The target is the ribosomal processing cysteine protease Prp from Eubacteriales.

Target sequence: MLTARFKLDRQDRVVSFHLDGHAGTAVKGENIICAAASAIAQTAIGSLQDIARIEPDYQAEDGLIRCQVLYNSEDRDQLIQAASLMGSVRIGCMQLEDSYGSQYITCIDER

Starting nanobody, numbered sequentially along the chain: QVQLQESGGGLVQAGGSLRLSCAASGNTFGIFRMGWYRQAPGKEREFVAAITLLGSTKYADSVKGRFTISRDNAKNTVYLQMNSLKPEDTAVYYCASDQERYWGQGTQVTVSS

Predicted structure:
């Protein structure tokens, strides 16, 4: 089972996300949800670097992907880009939960 | 689960050039920003240069205009072209990825006067 935790600020921007765990590894087909969540999260990290041009505080390894953005830039476009990219991870993971069920991926919002 | 291997170090006279390479192997998906760091004897490891997946670069002030970082994504390899070398560039040069989670073993660069 995969847990996706999202910390939201007062403006409903995703400040951090933490993907922890792994959908079971006993059957190859059951890992598709982990692969999808990993692709969503890591694409956002790379896009923060190349599109928003910020360096997030992140860690990506087997069983764990975490990422945090401080939203401290004076460039308003950069803040919007970062918030949108971080927010897309939450949307993607919620779609996975809605489509496949909470026994595979559970999304948790925290303030 | 990612291995980084540096090469291209050596002894060079001041004003000379070297090109360092860093080949990444293993599970390279999700390796976006890569960089070079260096550590001179008796000093702390310092940032030299970094490059994103799509080629955006960043340099330490001490190397701007002299060093060029580049990458070949098809080969999972990052390069550091070092020109106009100075004795103060003498250090062990390290390749790093993923917020400095993966490091190579380093390659020695020695610049003699």
């Amino acid at each position: 089972m995969l847990t996706a935790r999202f910390k939201l600020d007062r403006q409903d921007r995703v400040v951090s996300f933490h993907l922890d765990g792994h959908a079971g590894t006993a059957v190859k087909g059951e890992n598709i949800i982990c692969a999808a969540a990993s692709a969503i999260a890591q694409t956002a990290i790379g896009s923060l670097q190349d599109i928003a041009r910020i360096e997030p505080d992140y860690q990506a390894e087997d069983g764990l992907i975490r990422c945090q953005v401080l939203y401290n830039s004076e460039d308003r476009d950069q803040l919007i880009q970062a918030a949108s990219l971080m927010g897309s991870v939450r949307i993607g993971c919620m779609q996975l939960e809605d489509s496949y069920g909470s026994q595979y991926i559970t999304c948790i919002d925290e303030r | 689960q990612v291995q980084l291997q540096e090469s291209g170090g050596g002894l060079v006279q001041a004003g000379g050039s070297l090109r360092l390479s860093c080949a990444a192997s293993g599970n390279t998906f999700g390796i976006f920003r890569m960089g070079w760091y260096r550590q001179a004897p008796g000093k702390e490891r310092e940032f030299v240069a970094a490059i994103t997946l799509l080629g955006s670069t960043k340099y330490a002030d001490s190397v701007k205009g002299r060093f060029t970082i580049s990458r070949d994504n098809a080969k999972n390899t990052v390069y550091l072209q070092m020109n106009s070398l100075k004795p103060e560039d003498t250090a062990v040069y390290y390749c790093a990825s993923d917020q400095e989670r993966y490091w190579g073993q380093g390659t020695q660069v020695t610049v003699s006067s």

All structures and effects on binding described here are computed rather than measured, and they may be mistaken.

The first candidate carries R33D + S56Y and is a poorer predicted binder than the starting design, which remains the running best. Binder R33, in CDR1, forms a salt bridge with target E55 and hydrogen bonds through its backbone to target Q49, while S56, in CDR2, only grazes target D50 and R53. Aspartate would set like charges together at E55, but this remains an inference, since the candidate has no reliable pose.

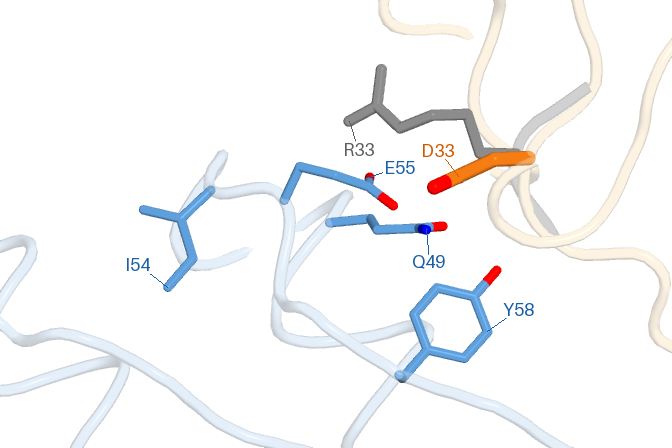
R33D overlaid on the earlier pose near target Q49 and E55, with the old side chain gray, the new one orange and target residues blue. Here and below, any dashes link polar atoms that lie close in one sampled model; a bond that most other predictions lack is treated as absent in the text.

With F32W + R101L, predicted binding is weaker. Binder F32, in CDR1, rests against Q42 and G46 of a target helix, and R101, in CDR3, pairs with target E61 and hydrogen bonds to the A60 backbone. Tryptophan may be too bulky, and leucine cannot make polar contacts, but no dependable complex emerges to show either effect.

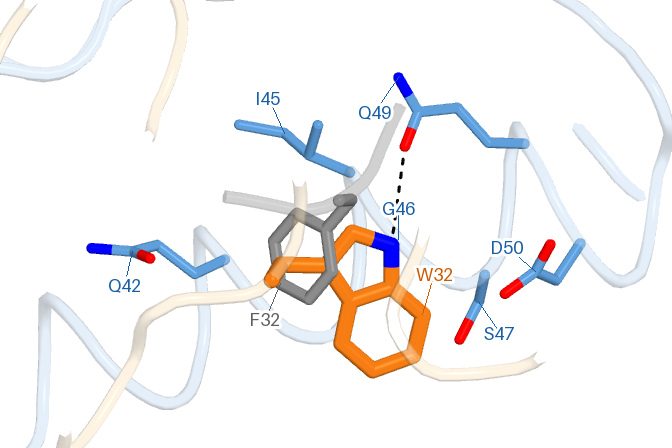
F32W beside target Q42, I45, G46 and Q49.

R33I + Q99D lowers predicted affinity. Binder Q99, in CDR3, hydrogen bonds to target E55 and the P56 backbone and lies against Y58. Together the mutations remove a positive partner of E55 and bring an acid near it, a plausible penalty, although the binding mode is unresolved.

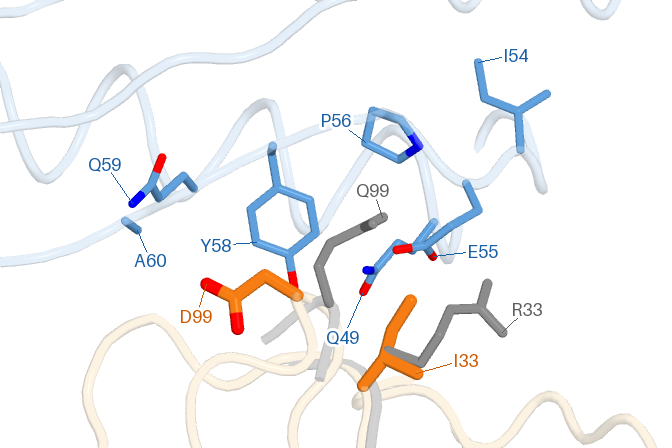
Q99D and R33I overlaid on the earlier pose near target Q49, E55, P56 and Y58.

Predicted binding is weaker for L54R + R101V, which also lacks a credible pose. Binder L54, in CDR2, contacts target D50 and hydrogen bonds to it through the backbone. Arginine might complement that acid, but any benefit cannot be separated from the cost of valine, which cannot pair with target E61 as R101 does.

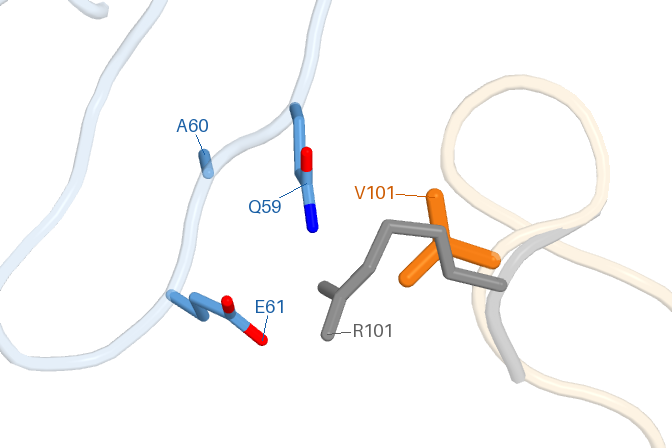
R101V overlaid on the earlier pose beside target Q59, A60 and E61.

F29Y + Q99F gives a poorer predicted binder that cannot be placed with confidence. Tyrosine adds a hydroxyl to a CDR1 ring that leans on target Q42, while phenylalanine removes the amide that bonds to target E55 and P56. Losing that amide is a reasonable but unproven explanation.

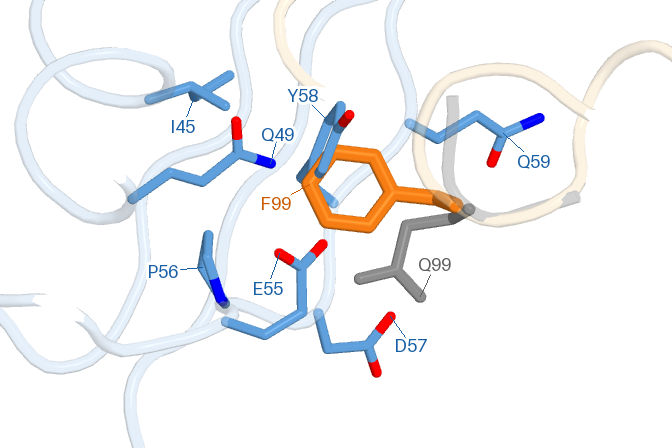
Q99F overlaid on the earlier pose near target E55, P56 and Y58.

On its own, F29E lowers predicted affinity. A charged side chain replaces the ring lying against target Q42, and the pose becomes uncertain. The site may tolerate a nonpolar group more readily than an acid.

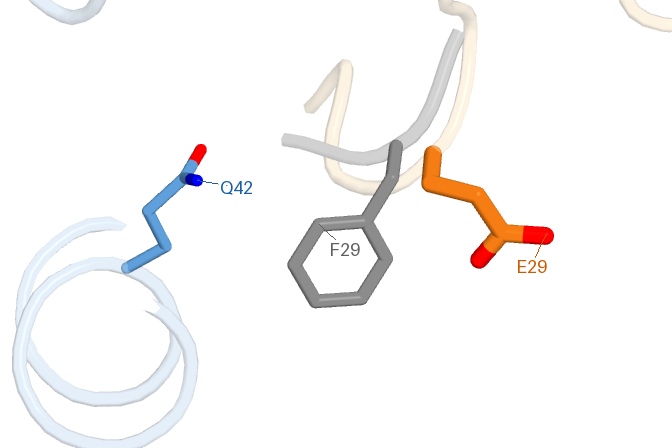
F29E overlaid on the earlier pose beside target Q42.

For L53F + S56N, predicted binding is stronger, and this candidate becomes the running best. Binder residue 53, in CDR2, keeps its backbone hydrogen bond to target D50. Where serine hardly reached the target, N56 hydrogen bonds to D50 and R53 and packs against the latter, although binder R101 loses its salt bridge with E61. An amide both donates and accepts hydrogen bonds, which suits neighboring acidic and basic groups, but its contribution is not isolated from that of F53.

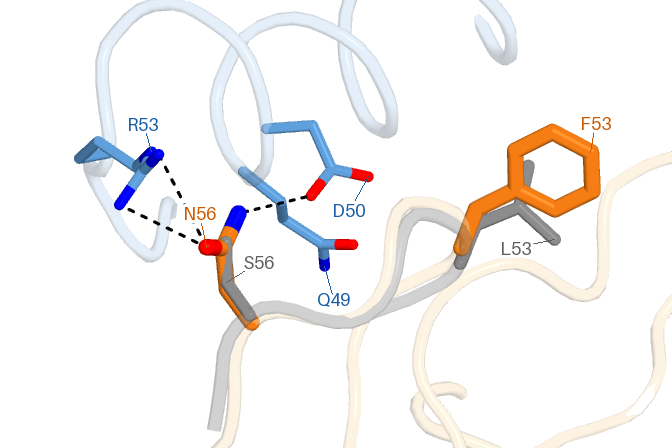
S56N and L53F with target Q49, D50 and R53.

F32L + T52G makes predicted binding far weaker and leaves no trustworthy pose. Leucine removes the aromatic ring from the target helix, while glycine removes the CDR2 hydroxyl available to bond with target D50 and may loosen the loop. Either or both could be responsible.

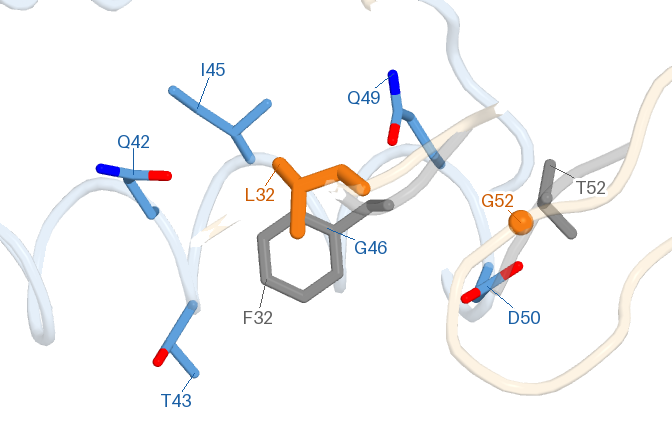
F32L and T52G near target Q42, G46 and D50.

Predicted affinity is essentially unchanged by F32L + F53K, so the running best stands. Binder L32 contacts target I45 and G46 instead of Q42 and G46, and K53 preserves the backbone bond to D50, which needs no particular side chain. Because leucine is accommodated here, suspicion for the preceding loss falls more on T52G, though lysine could be compensating.

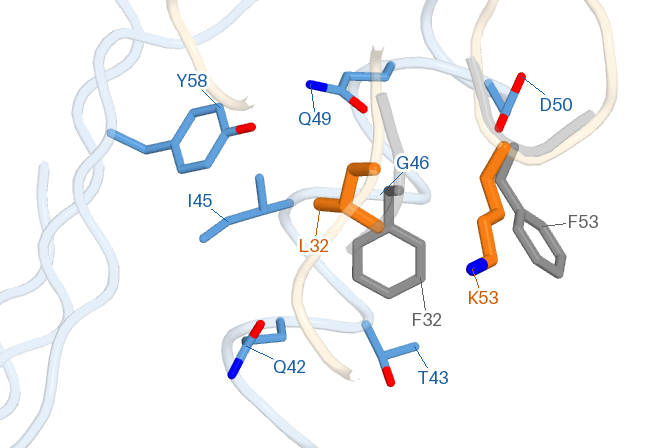
F32L and F53K near target I45, G46 and D50.

F29L + L54N also leaves predicted binding about the same and is not retained. The pose shifts: binder F29, which had come to rest on target A39, gives way to a leucine that merely brushes A60, while N54 keeps the contacts with D50. Binder F32 gains target I45 and Y58, and R33 trades packing on Q49 for a backbone bond to it. These gains may be offset as F53 loses its bond to D50 and R101 leaves E61.

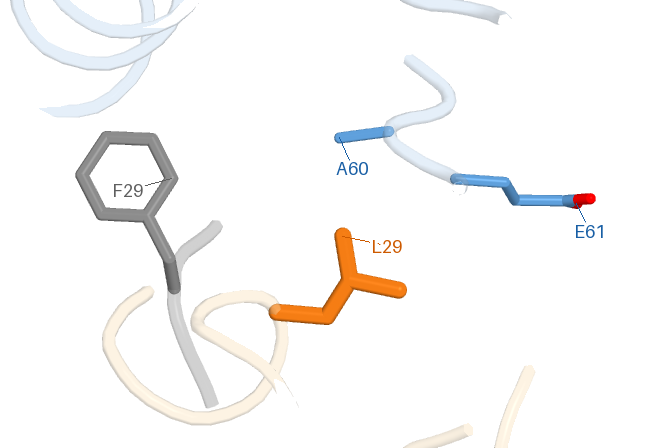
F29L near target A60 and E61, with the old binder overlaid on the new pose.

L54A yields a better predicted binder and is carried forward. Alanine keeps both the packing and the backbone bond at target D50, so the larger side chain appears dispensable. Elsewhere the contacts change as in the preceding candidate, including binder F32 reaching target I45 and Y58. A small residue may let the nanobody settle more favorably, but the shared changes do not fully explain the different outcomes.

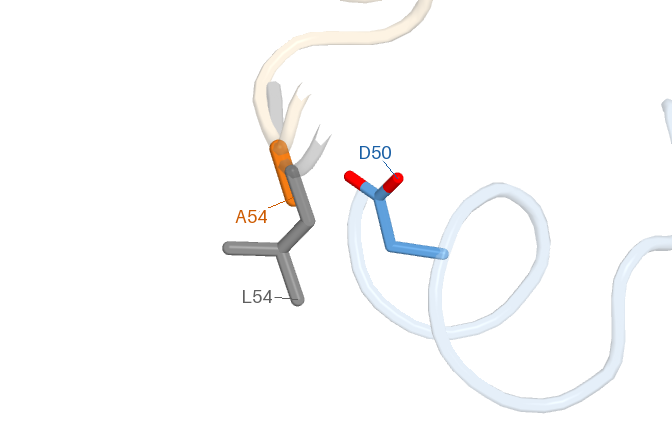
L54A beside target D50.

Predicted affinity falls with F32N. The binder's phenylalanine spans target Q42, I45, G46 and Y58, whereas asparagine retains only G46. Binder R33 also loses its bond to Q49, and N56 its packing on R53. A short polar group probably covers this largely nonpolar patch poorly.

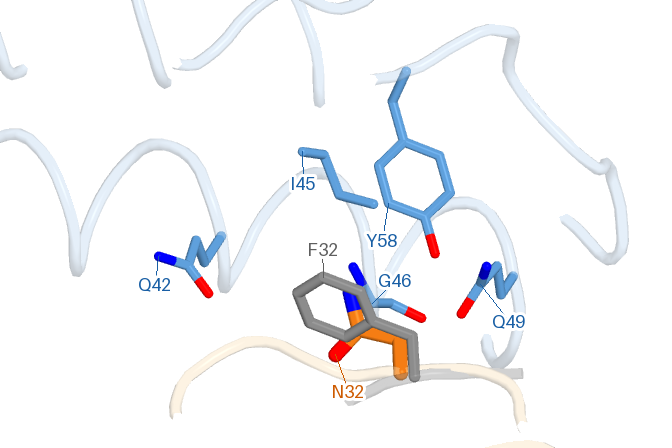
F32N with target Q42, I45, G46 and Y58.

D98K + R101I is a far poorer predicted binder. At CDR3 position 98, lysine sits as loosely by target Y58 and A60 as aspartate does. Binder R101 in the running best bonds to the Y58 backbone and lies along Q59, whereas isoleucine only skims Q59, and F32 loses target I45 and Y58. The contacts point toward the missing arginine, without excluding a cost from K98.

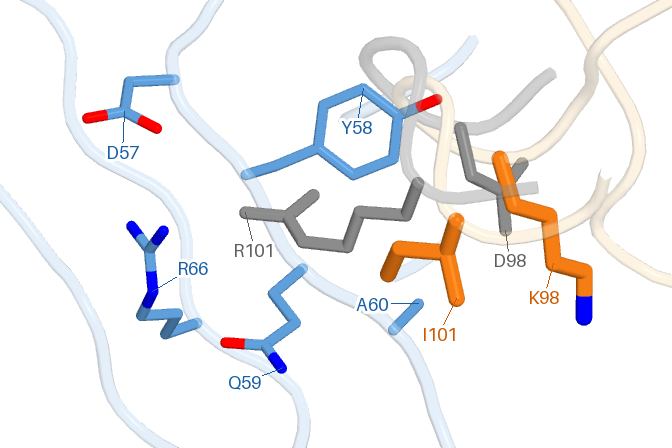
R101I and D98K near target Y58, Q59 and A60.

F32L, now made alone, weakens predicted binding. Leucine holds target I45 and G46 but misses Q42 and Y58, and the neighboring losses at binder R33 and N56 repeat those seen with F32N. Its earlier neutral showing came alongside F53K and before L54A, so the ring's advantage may depend on context, particularly on reaching Y58.

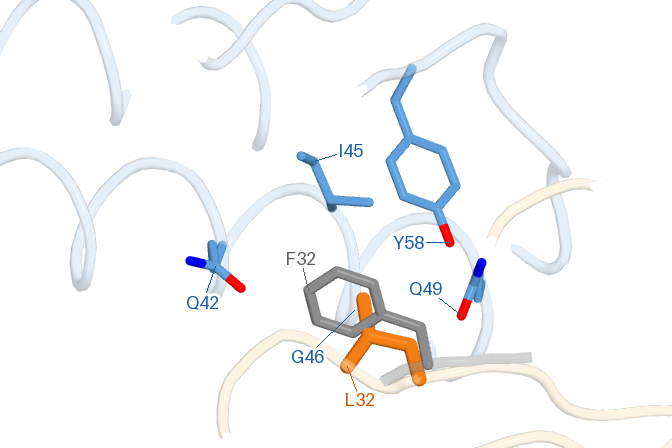
F32L with target Q42, I45, G46 and Y58.

D98Q + Q99N raises predicted affinity and becomes the running best. Unlike the aspartate, binder Q98 packs against target Y58 and A60 and hydrogen bonds to the A60 backbone. The shorter N99 keeps the glutamine's contacts and adds a bond to the Y58 backbone. Binder R101 also gains a salt bridge with target D57, and Y102 a hydrogen bond to E61. Both amides appear well matched to the exposed backbone of this target strand.

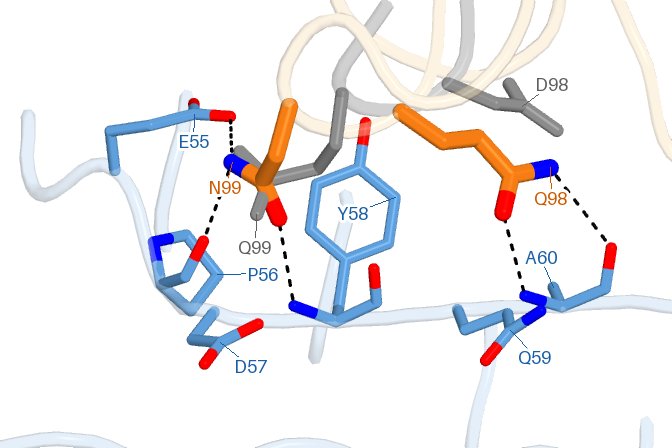
Q99N and D98Q along target E55 to A60.

With N99H + Y102H, predicted binding is far weaker. Binder H99 still bonds to target E55 and P56 and adds packing on D57, but loses the Y58 backbone bond. Y102, in CDR3, hydrogen bonds to target Q59 and E61, whereas the shorter histidine scarcely contacts A60. Binder F32 also leaves Y58, suggesting a broader loss of fit that cannot be assigned to either mutation.

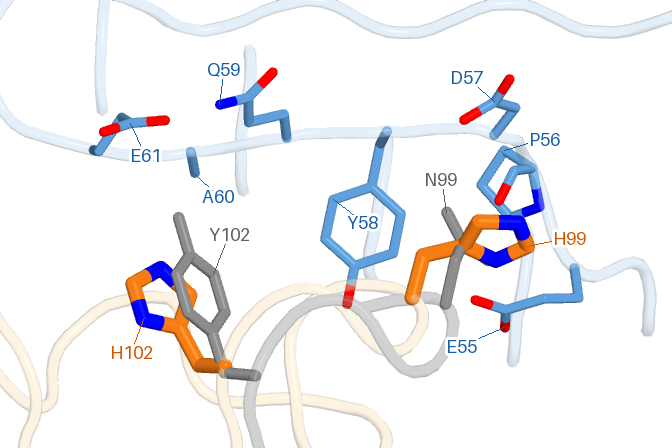
N99H and Y102H along target E55 to E61.

Q98N produces a poorer predicted binder. The amide remains, but with one methylene fewer it loses the bond to the target A60 backbone and only grazes Y58 and A60. Since aspartate and lysine also sit loosely here, the position seems to need both glutamine's length and its amide.

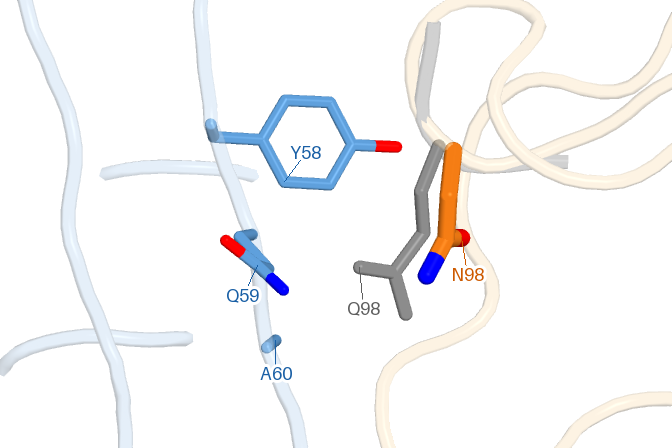
Q98N beside target Y58, Q59 and A60.

Predicted affinity is far lower for R33S + R101A, and no convincing pose remains. Neither small residue can replace the salt bridges from binder R33 to target E55 and from R101 to D57. This fits a need for positive charge along an acidic surface, without revealing each arginine's share.

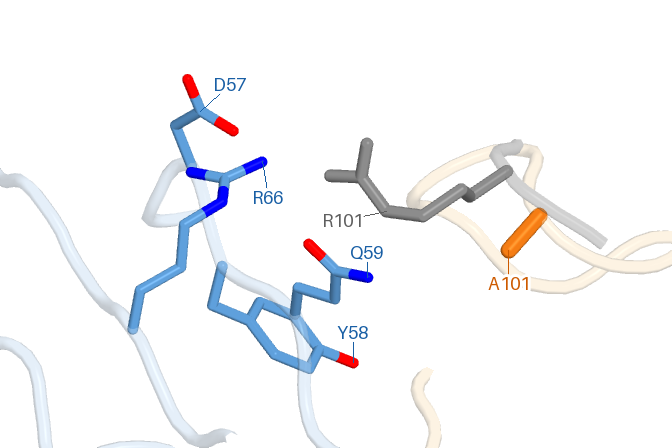
R101A near target D57, Y58, Q59 and R66.

R101T alone makes predicted binding far weaker. Threonine retains only a glancing contact with target Q59, giving up the D57 salt bridge and the Y58 backbone bond. Arginine's reach and charge appear to outweigh any repulsion from nearby target R66, consistent with the losses in every candidate that replaces it.

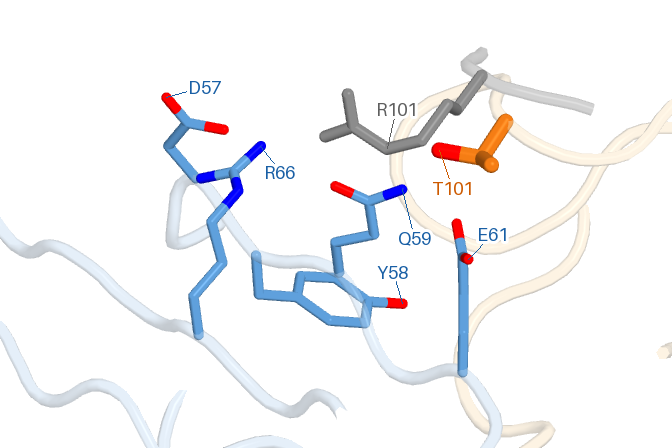
R101T near target D57, Y58, Q59 and R66.

The best design overall combines L53F + L54A + S56N + D98Q + Q99N. Its predicted binding is far stronger than that of the starting nanobody, and its modelled interface is moderately confident.

Final sequence: QVQLQESGGGLVQAGGSLRLSCAASGNTFGIFRMGWYRQAPGKEREFVAAITFAGNTKYADSVKGRFTISRDNAKNTVYLQMNSLKPEDTAVYYCASQNERYWGQGTQVTVSS

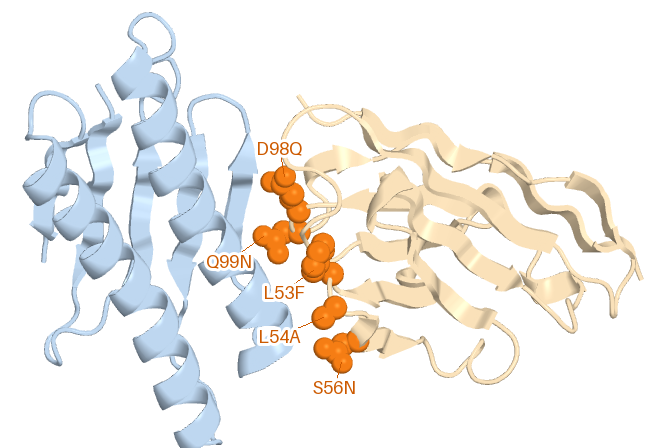
The final complex, with the target pale blue, the binder pale orange and side chains that differ from the start as orange spheres.

The predictions favor a binder that covers the target helix and hydrogen bonds along the adjacent strand. Phenylalanine at binder position 32 spans target Q42, I45, G46, Y58 and A60, with I31 beside it on Q42. Around target D50 and R53, the favored CDR2 has a hydroxyl at 52, a small alanine at 54 and an amide at 56. Along target E55 to E61, the favored CDR3 offers Q98 and N99 to the backbone, R101 to D57 and Y102 to Q59 and E61, while R33 from CDR1 pairs with E55. The evidence for positions 33, 52, 56, 99 and 102 rests on contacts and paired mutations and is therefore less direct. The predictions argue most clearly against replacing R101, shortening Q98, putting a smaller or polar residue in place of F32, or introducing an acid at position 29.